Designing a minibinder against a cadmium efflux system accessory protein

How does a small helical protein grip a surface that is part oily and part charged? That was the problem posed by this site on the cadmium efflux system accessory protein of Piscirickettsia, where mostly helical segments present leucines, isoleucines and a phenylalanine among acidic and basic residues.

The target sequence: MITSKKLSKILKAFSDENRRLILWFLQKRELCVCELEQLLPISQPTISNHLRMLSDLDLVDSYKEGRWVIYQKKCNQDALVINILKPIYCAMDLTGQYESQLEKLKIIFKDNLC

The starting binder, 85 residues long: GLSAVEYFKANKGVSSKQDFRDVVEDYLKKALEEMKDDSMDDDAFDLFLEIMNEQLKEFNKRVDNLTDEQMKKLKAKIDEIFSRQ

All structures here were modelled, and every verdict on binding was computed rather than measured. Each variant was built from, and compared with, the best design so far, called the reference.

Variant 1. In silico, M35D/Q55F lowered affinity for the target. Binder Met35 had rested against target Asn83 and Ile84, and Gln55 against target Ala91, but the variant could not be placed reliably. A charge beside Ile84 or a bulky ring beside Ala91 might have been responsible.

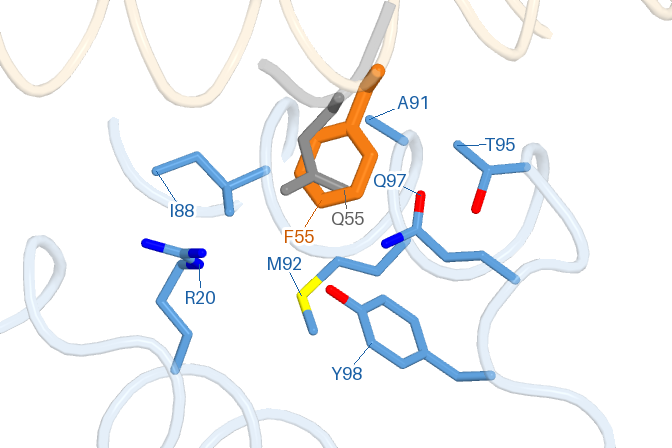
Q55F near target Ile88, Ala91 and Met92, with the old side chain gray, the new one orange and target residues blue. Dashes in these pictures mark polar contacts in a single prediction; only those that persist from model to model count as bonds in the text.

Variant 2. With M35H/L74Q swapped in, the design was predicted to bind much like the reference. His35 gave up target Ile84 but hydrogen-bonded to the Asn83 backbone, while Gln74 turned a glancing contact with target Leu94 into a backbone hydrogen bond. Binder Arg62 lost its own bond to Leu94, and Ala31 and Glu58 lost packing, so gains and losses may have cancelled.

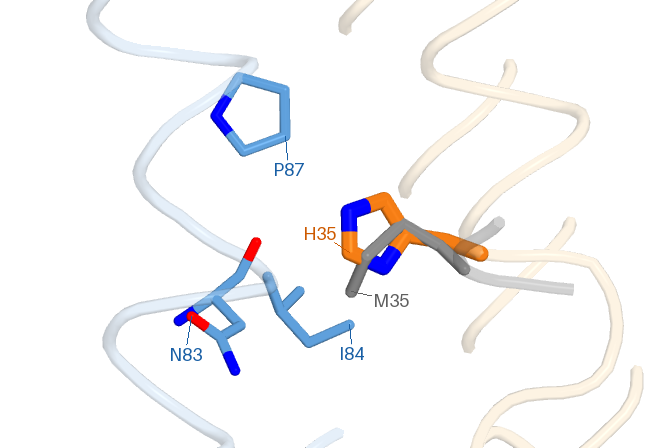
M35H beside target Asn83, Ile84 and Pro87.

Variant 3. Relative to the reference, Q55P/L74V/I78P made the predicted interaction weaker, with no trustworthy binding mode. Binder Gln55 had contacted target Ala91, while Ile78 and, marginally, Leu74 had met target Leu94. Proline lacks the amide hydrogen that helices rely on, so introducing it into the third and fourth helices plausibly distorted them.

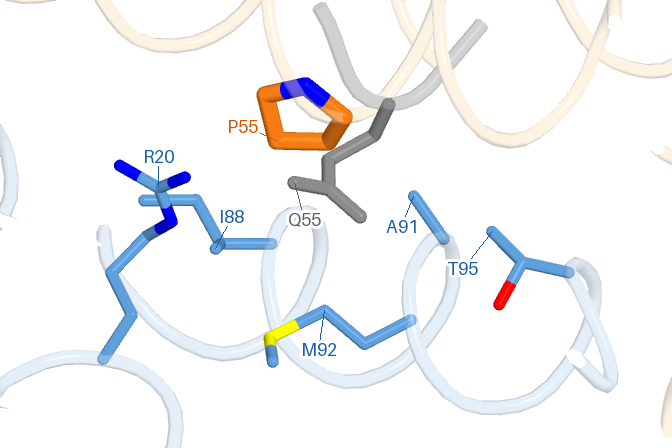
Q55P near target Ile88, Ala91 and Met92.

Variant 4. In the models, M40A/M52I/R62E reduced affinity and left the complex uncertain. The binder's loop residue Met40 had covered target Leu7, Leu11 and Ile84, and Met52 had covered Pro87 and Ile88. Arg62 had bonded to the target's Leu94 backbone and paired with Glu99. Lost hydrophobic bulk and the reversed charge were both suspects.

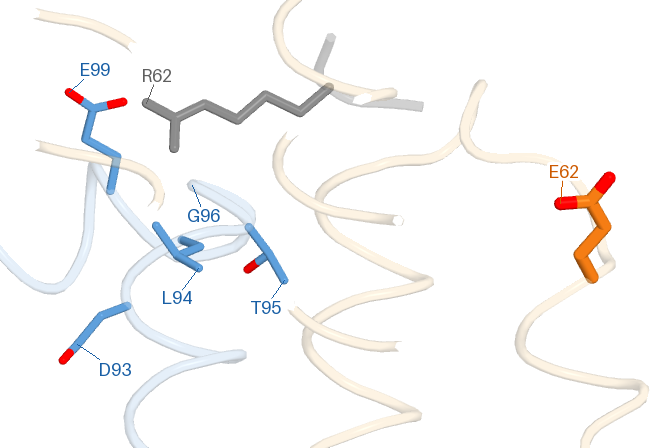
R62E laid onto the earlier design's pose, near target Leu94, Thr95 and Glu99.

Variant 5. Swapping in L47K/M52N/R62S gave a weaker predicted binder whose position was unresolved. Binder Leu47 had lain against target Leu11 and Lys12, where a lysine might be repelled. Asparagine offered less nonpolar surface for target Pro87 and Ile88, and serine lacked arginine's reach toward Leu94. Their effects could not be separated.

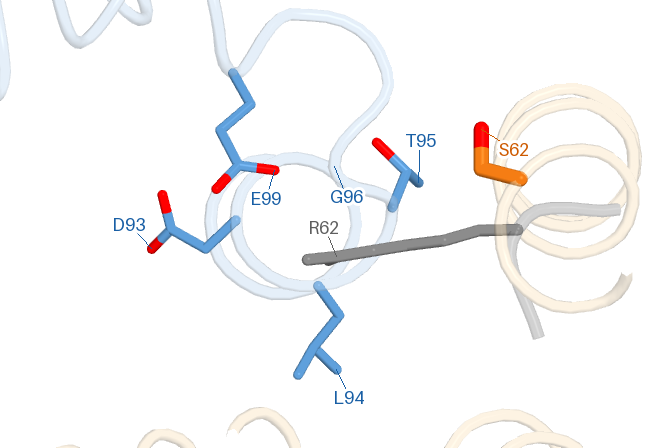
R62S laid onto the earlier design's pose, near target Leu94, Thr95 and Glu99.

Variant 6. Against the reference, I51L/I81V left the computed interaction about as strong. Binder Leu51 retained target Phe14 and Ile88 and added Ser15, while Val81 retained Leu94 and exchanged Asp93 for Cys90. The binder's Ser39 backbone also bonded to target Ser4. These conservative changes apparently preserved the hydrophobic fit, and the starting design remained the reference.

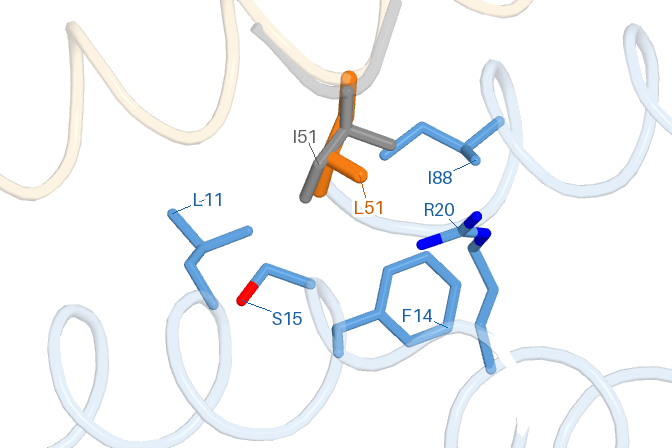
I51L among target Phe14, Ser15 and Ile88.

Variant 7. In silico, D41A/I51R/Q85H weakened binding, and no dependable complex emerged. Binder Asp41 had only grazed target Ser4 and Ser8, as Gln85 had Lys86 and Cys90. Ile51, however, had sat against target Phe14 and Ile88, near Arg20. A positive charge there seemed the likeliest culprit, although it was never tested alone.

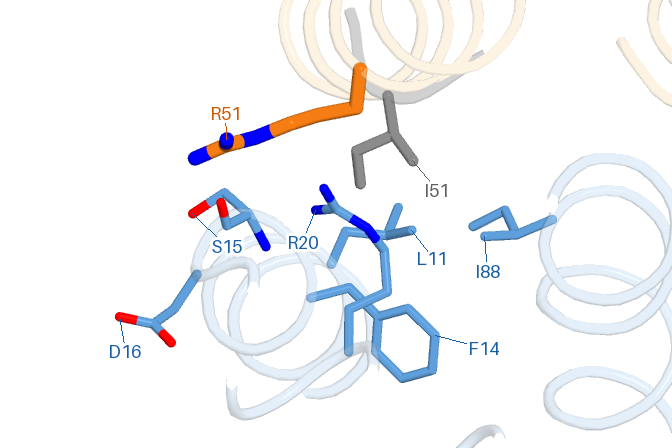
I51R laid onto the earlier design's pose, near target Phe14, Arg20 and Ile88.

Variant 8. With K77E swapped in, the design was predicted to bind far more strongly, and it became the reference. Lys77, in the binder's fourth helix, had contacted target Asp93 and bonded to its backbone. Glu77 merely brushed Asp93 and Leu94, and binder Arg62 lost its salt bridge to target Glu99. The contacts did not explain the gain, and simple charge pairing would have suggested a loss.

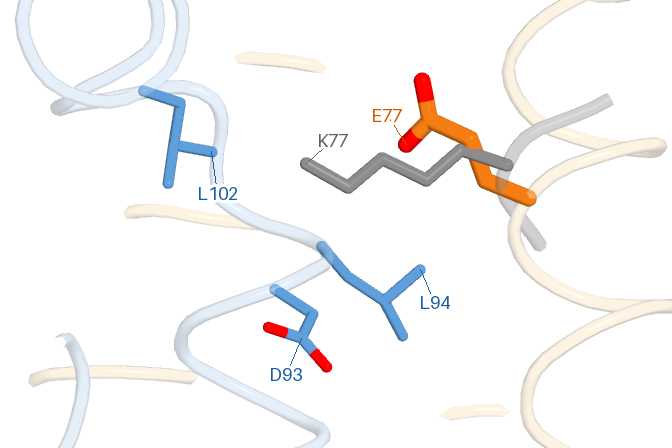
K77E beside target Asp93 and Leu94.

Variant 9. Relative to that reference, L47A/E58L/F82L made the predicted interaction stronger, and all three mutations were kept. Binder position 47 withdrew from target Lys12, with alanine just skimming Leu11 and Ser15. Leu58 met target Thr95 and Gln97 as glutamate had, perhaps at a lower cost in shedding water. Neither residue at 82 touched the target consistently, and no single mutation could be credited.

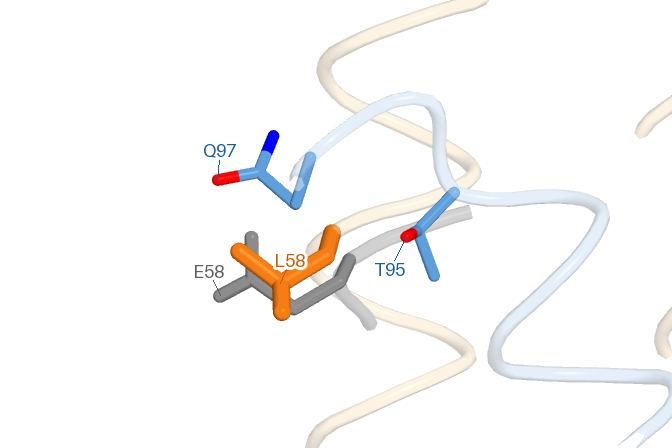
E58L beside target Thr95 and Gln97.

Variant 10. In the models, A47K lowered affinity sharply. Where the binder's alanine had made little contact, lysine pressed against target Lys12. Repulsion between the two positive charges was a reasonable inference, consistent with the fate of the earlier variant containing Lys47.

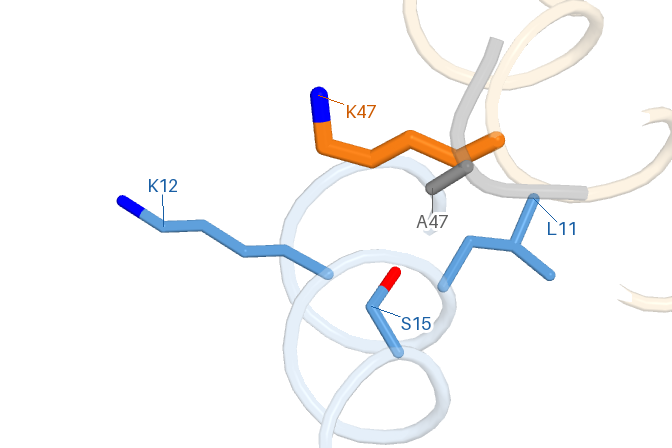
A47K near target Leu11, Lys12 and Ser15.

Variant 11. Swapping in S39P/F59M gave a far weaker predicted binder that could not be positioned with confidence. Binder Ser39 had scarcely reached target Ser4, whereas Phe59 had leaned on target Leu94. Proline may have constrained the loop, or flexible methionine may have supported Leu94 less well than the ring.

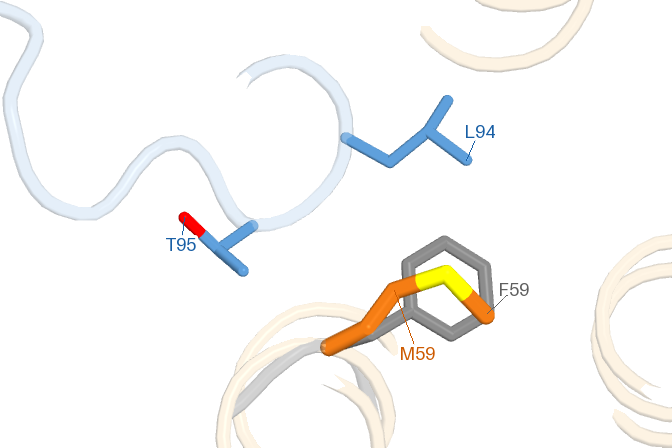
F59M beside target Leu94 and Thr95.

Variant 12. Compared with the reference, R62I made the computed interaction far weaker and left the binding mode in doubt. Binder Arg62 had bonded to the target's Leu94 backbone and lain against Thr95. Isoleucine's side chain cannot donate a hydrogen bond. Together with the earlier glutamate and serine variants, this suggested a need for a long donor here.

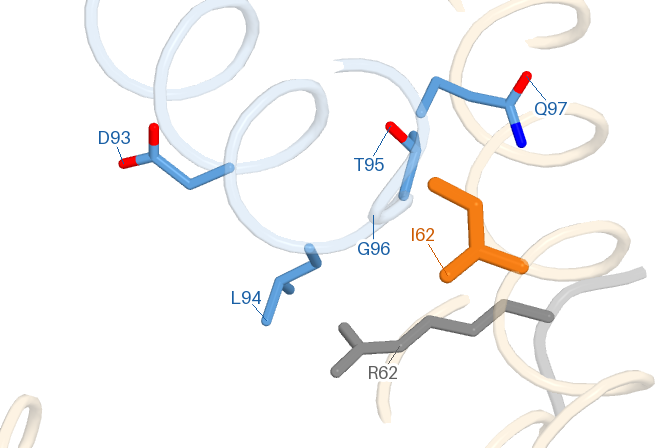
R62I laid onto the earlier design's pose, near target Leu94, Thr95 and Gly96.

Variant 13. In silico, D43E/E77Q decreased affinity. Binder position 43 shifted its faint contact from target Lys12 to Ser8, Gln77 stayed as peripheral to target Asp93 and Leu94 as glutamate had been, and binder Ile51 lost target Arg20. The result fitted a preference for glutamate at 77, but D43E could equally have caused it.

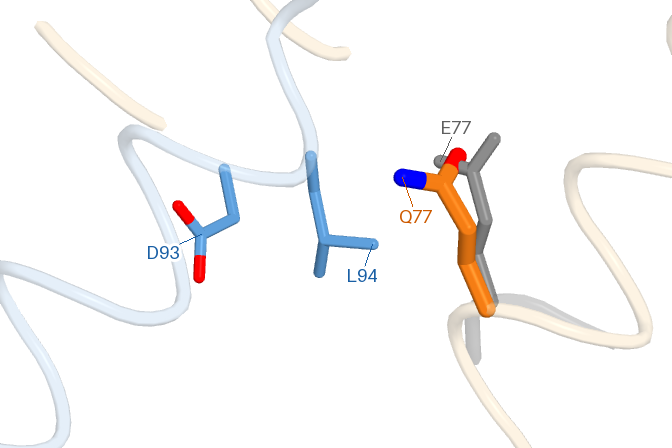
E77Q beside target Asp93 and Leu94.

Variant 14. With M52N/Q55M swapped in, predicted binding stayed close to that of the reference, which was retained. Binder Asn52 lost target Pro87 and hardly reached Ile88, while Met55 took over glutamine's contacts with target Ala91 and Met92. Binder Glu54 lost its salt bridge to target Arg20. Either these contacts were dispensable or the more hydrophobic Met55 compensated.

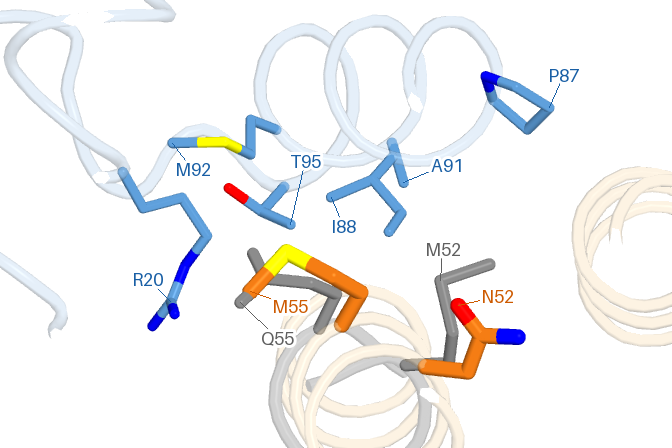
Q55M and M52N near target Pro87, Ile88, Ala91 and Met92.

Variant 15. Relative to the reference, S39G/M52L strengthened the predicted interaction, and both mutations were carried forward. Binder Gly39, like serine, only grazed target Ser4, and Leu52 kept target Ile88 while releasing Pro87. Neither added a contact. A more accommodating loop or a less flexible side chain against Ile88 might have helped.

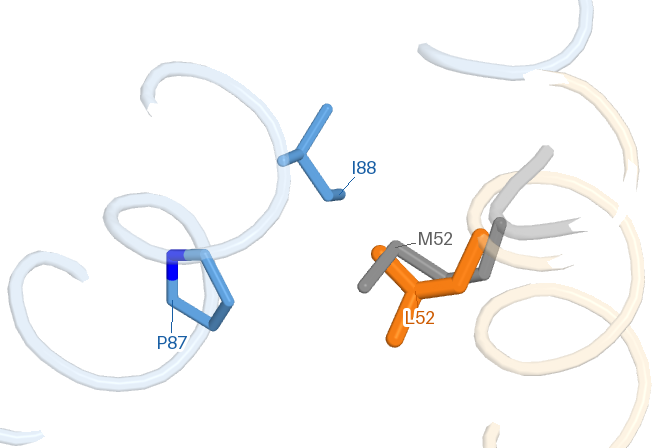
M52L beside target Pro87 and Ile88.

Variant 16. In the models, I51V cut affinity steeply. The shorter binder side chain kept target Arg20 and Ile88 but exchanged Phe14 for Ser15, and the whole binder shifted. Its Val24 moved from target Leu94 to Pro87, and its Tyr27 left Pro87 and Cys90 to bond with Asn83. Since leucine had preserved both the Phe14 contact and predicted binding, valine was probably too short.

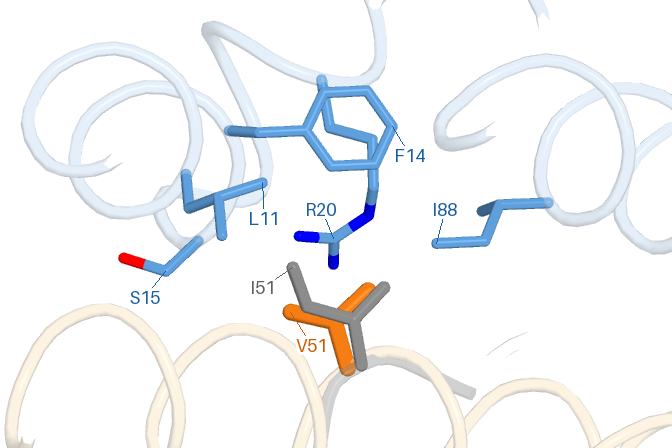
I51V among target Phe14, Ser15, Arg20 and Ile88.

The best design overall was variant 15, carrying S39G/L47A/M52L/E58L/K77E/F82L. It had a confidently modelled interface and was predicted to bind far better than the start.

Its sequence: GLSAVEYFKANKGVSSKQDFRDVVEDYLKKALEEMKDDGMDDDAFDAFLEILNEQLKLFNKRVDNLTDEQMKKLKAEIDEILSRQ

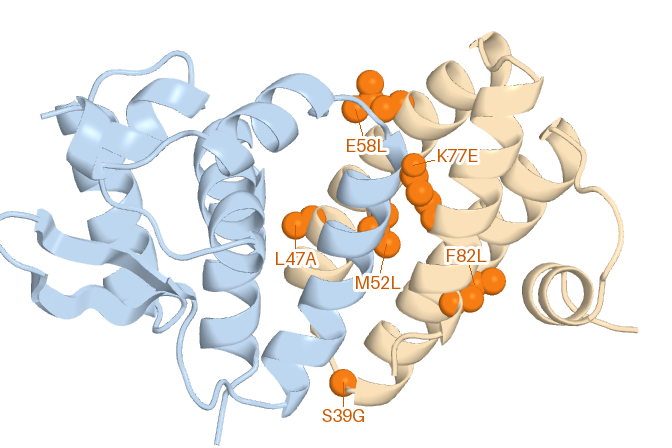
The whole final complex, with the target pale blue, the binder pale orange and side chains that differ from the start as orange spheres.

So what did this target want? The predictions favored broad hydrophobic coverage: binder Met35, Met40 and Phe48 over target Leu11 and its neighbors, Leu52 against Ile88, and Val24, Phe59 and Ile81 around Leu94. Several of these were never varied alone. The clearest requirements were an aliphatic side chain at binder position 51 long enough to reach target Phe14, and arginine at 62 to bond with the Leu94 backbone.

Around that core, the models favored glutamate over lysine at binder position 77 and, as part of combined changes, alanine at 47, leucine at 58 and glycine at 39. Binder Glu54, Lys73 and Arg84 formed salt bridges with target Arg20, Glu99 and Asp93, respectively, though their individual value was untested. The predictions argued against lysine facing target Lys12, valine at 51 and replacing Arg62, and more tentatively against a charge at 51 or prolines within the helices.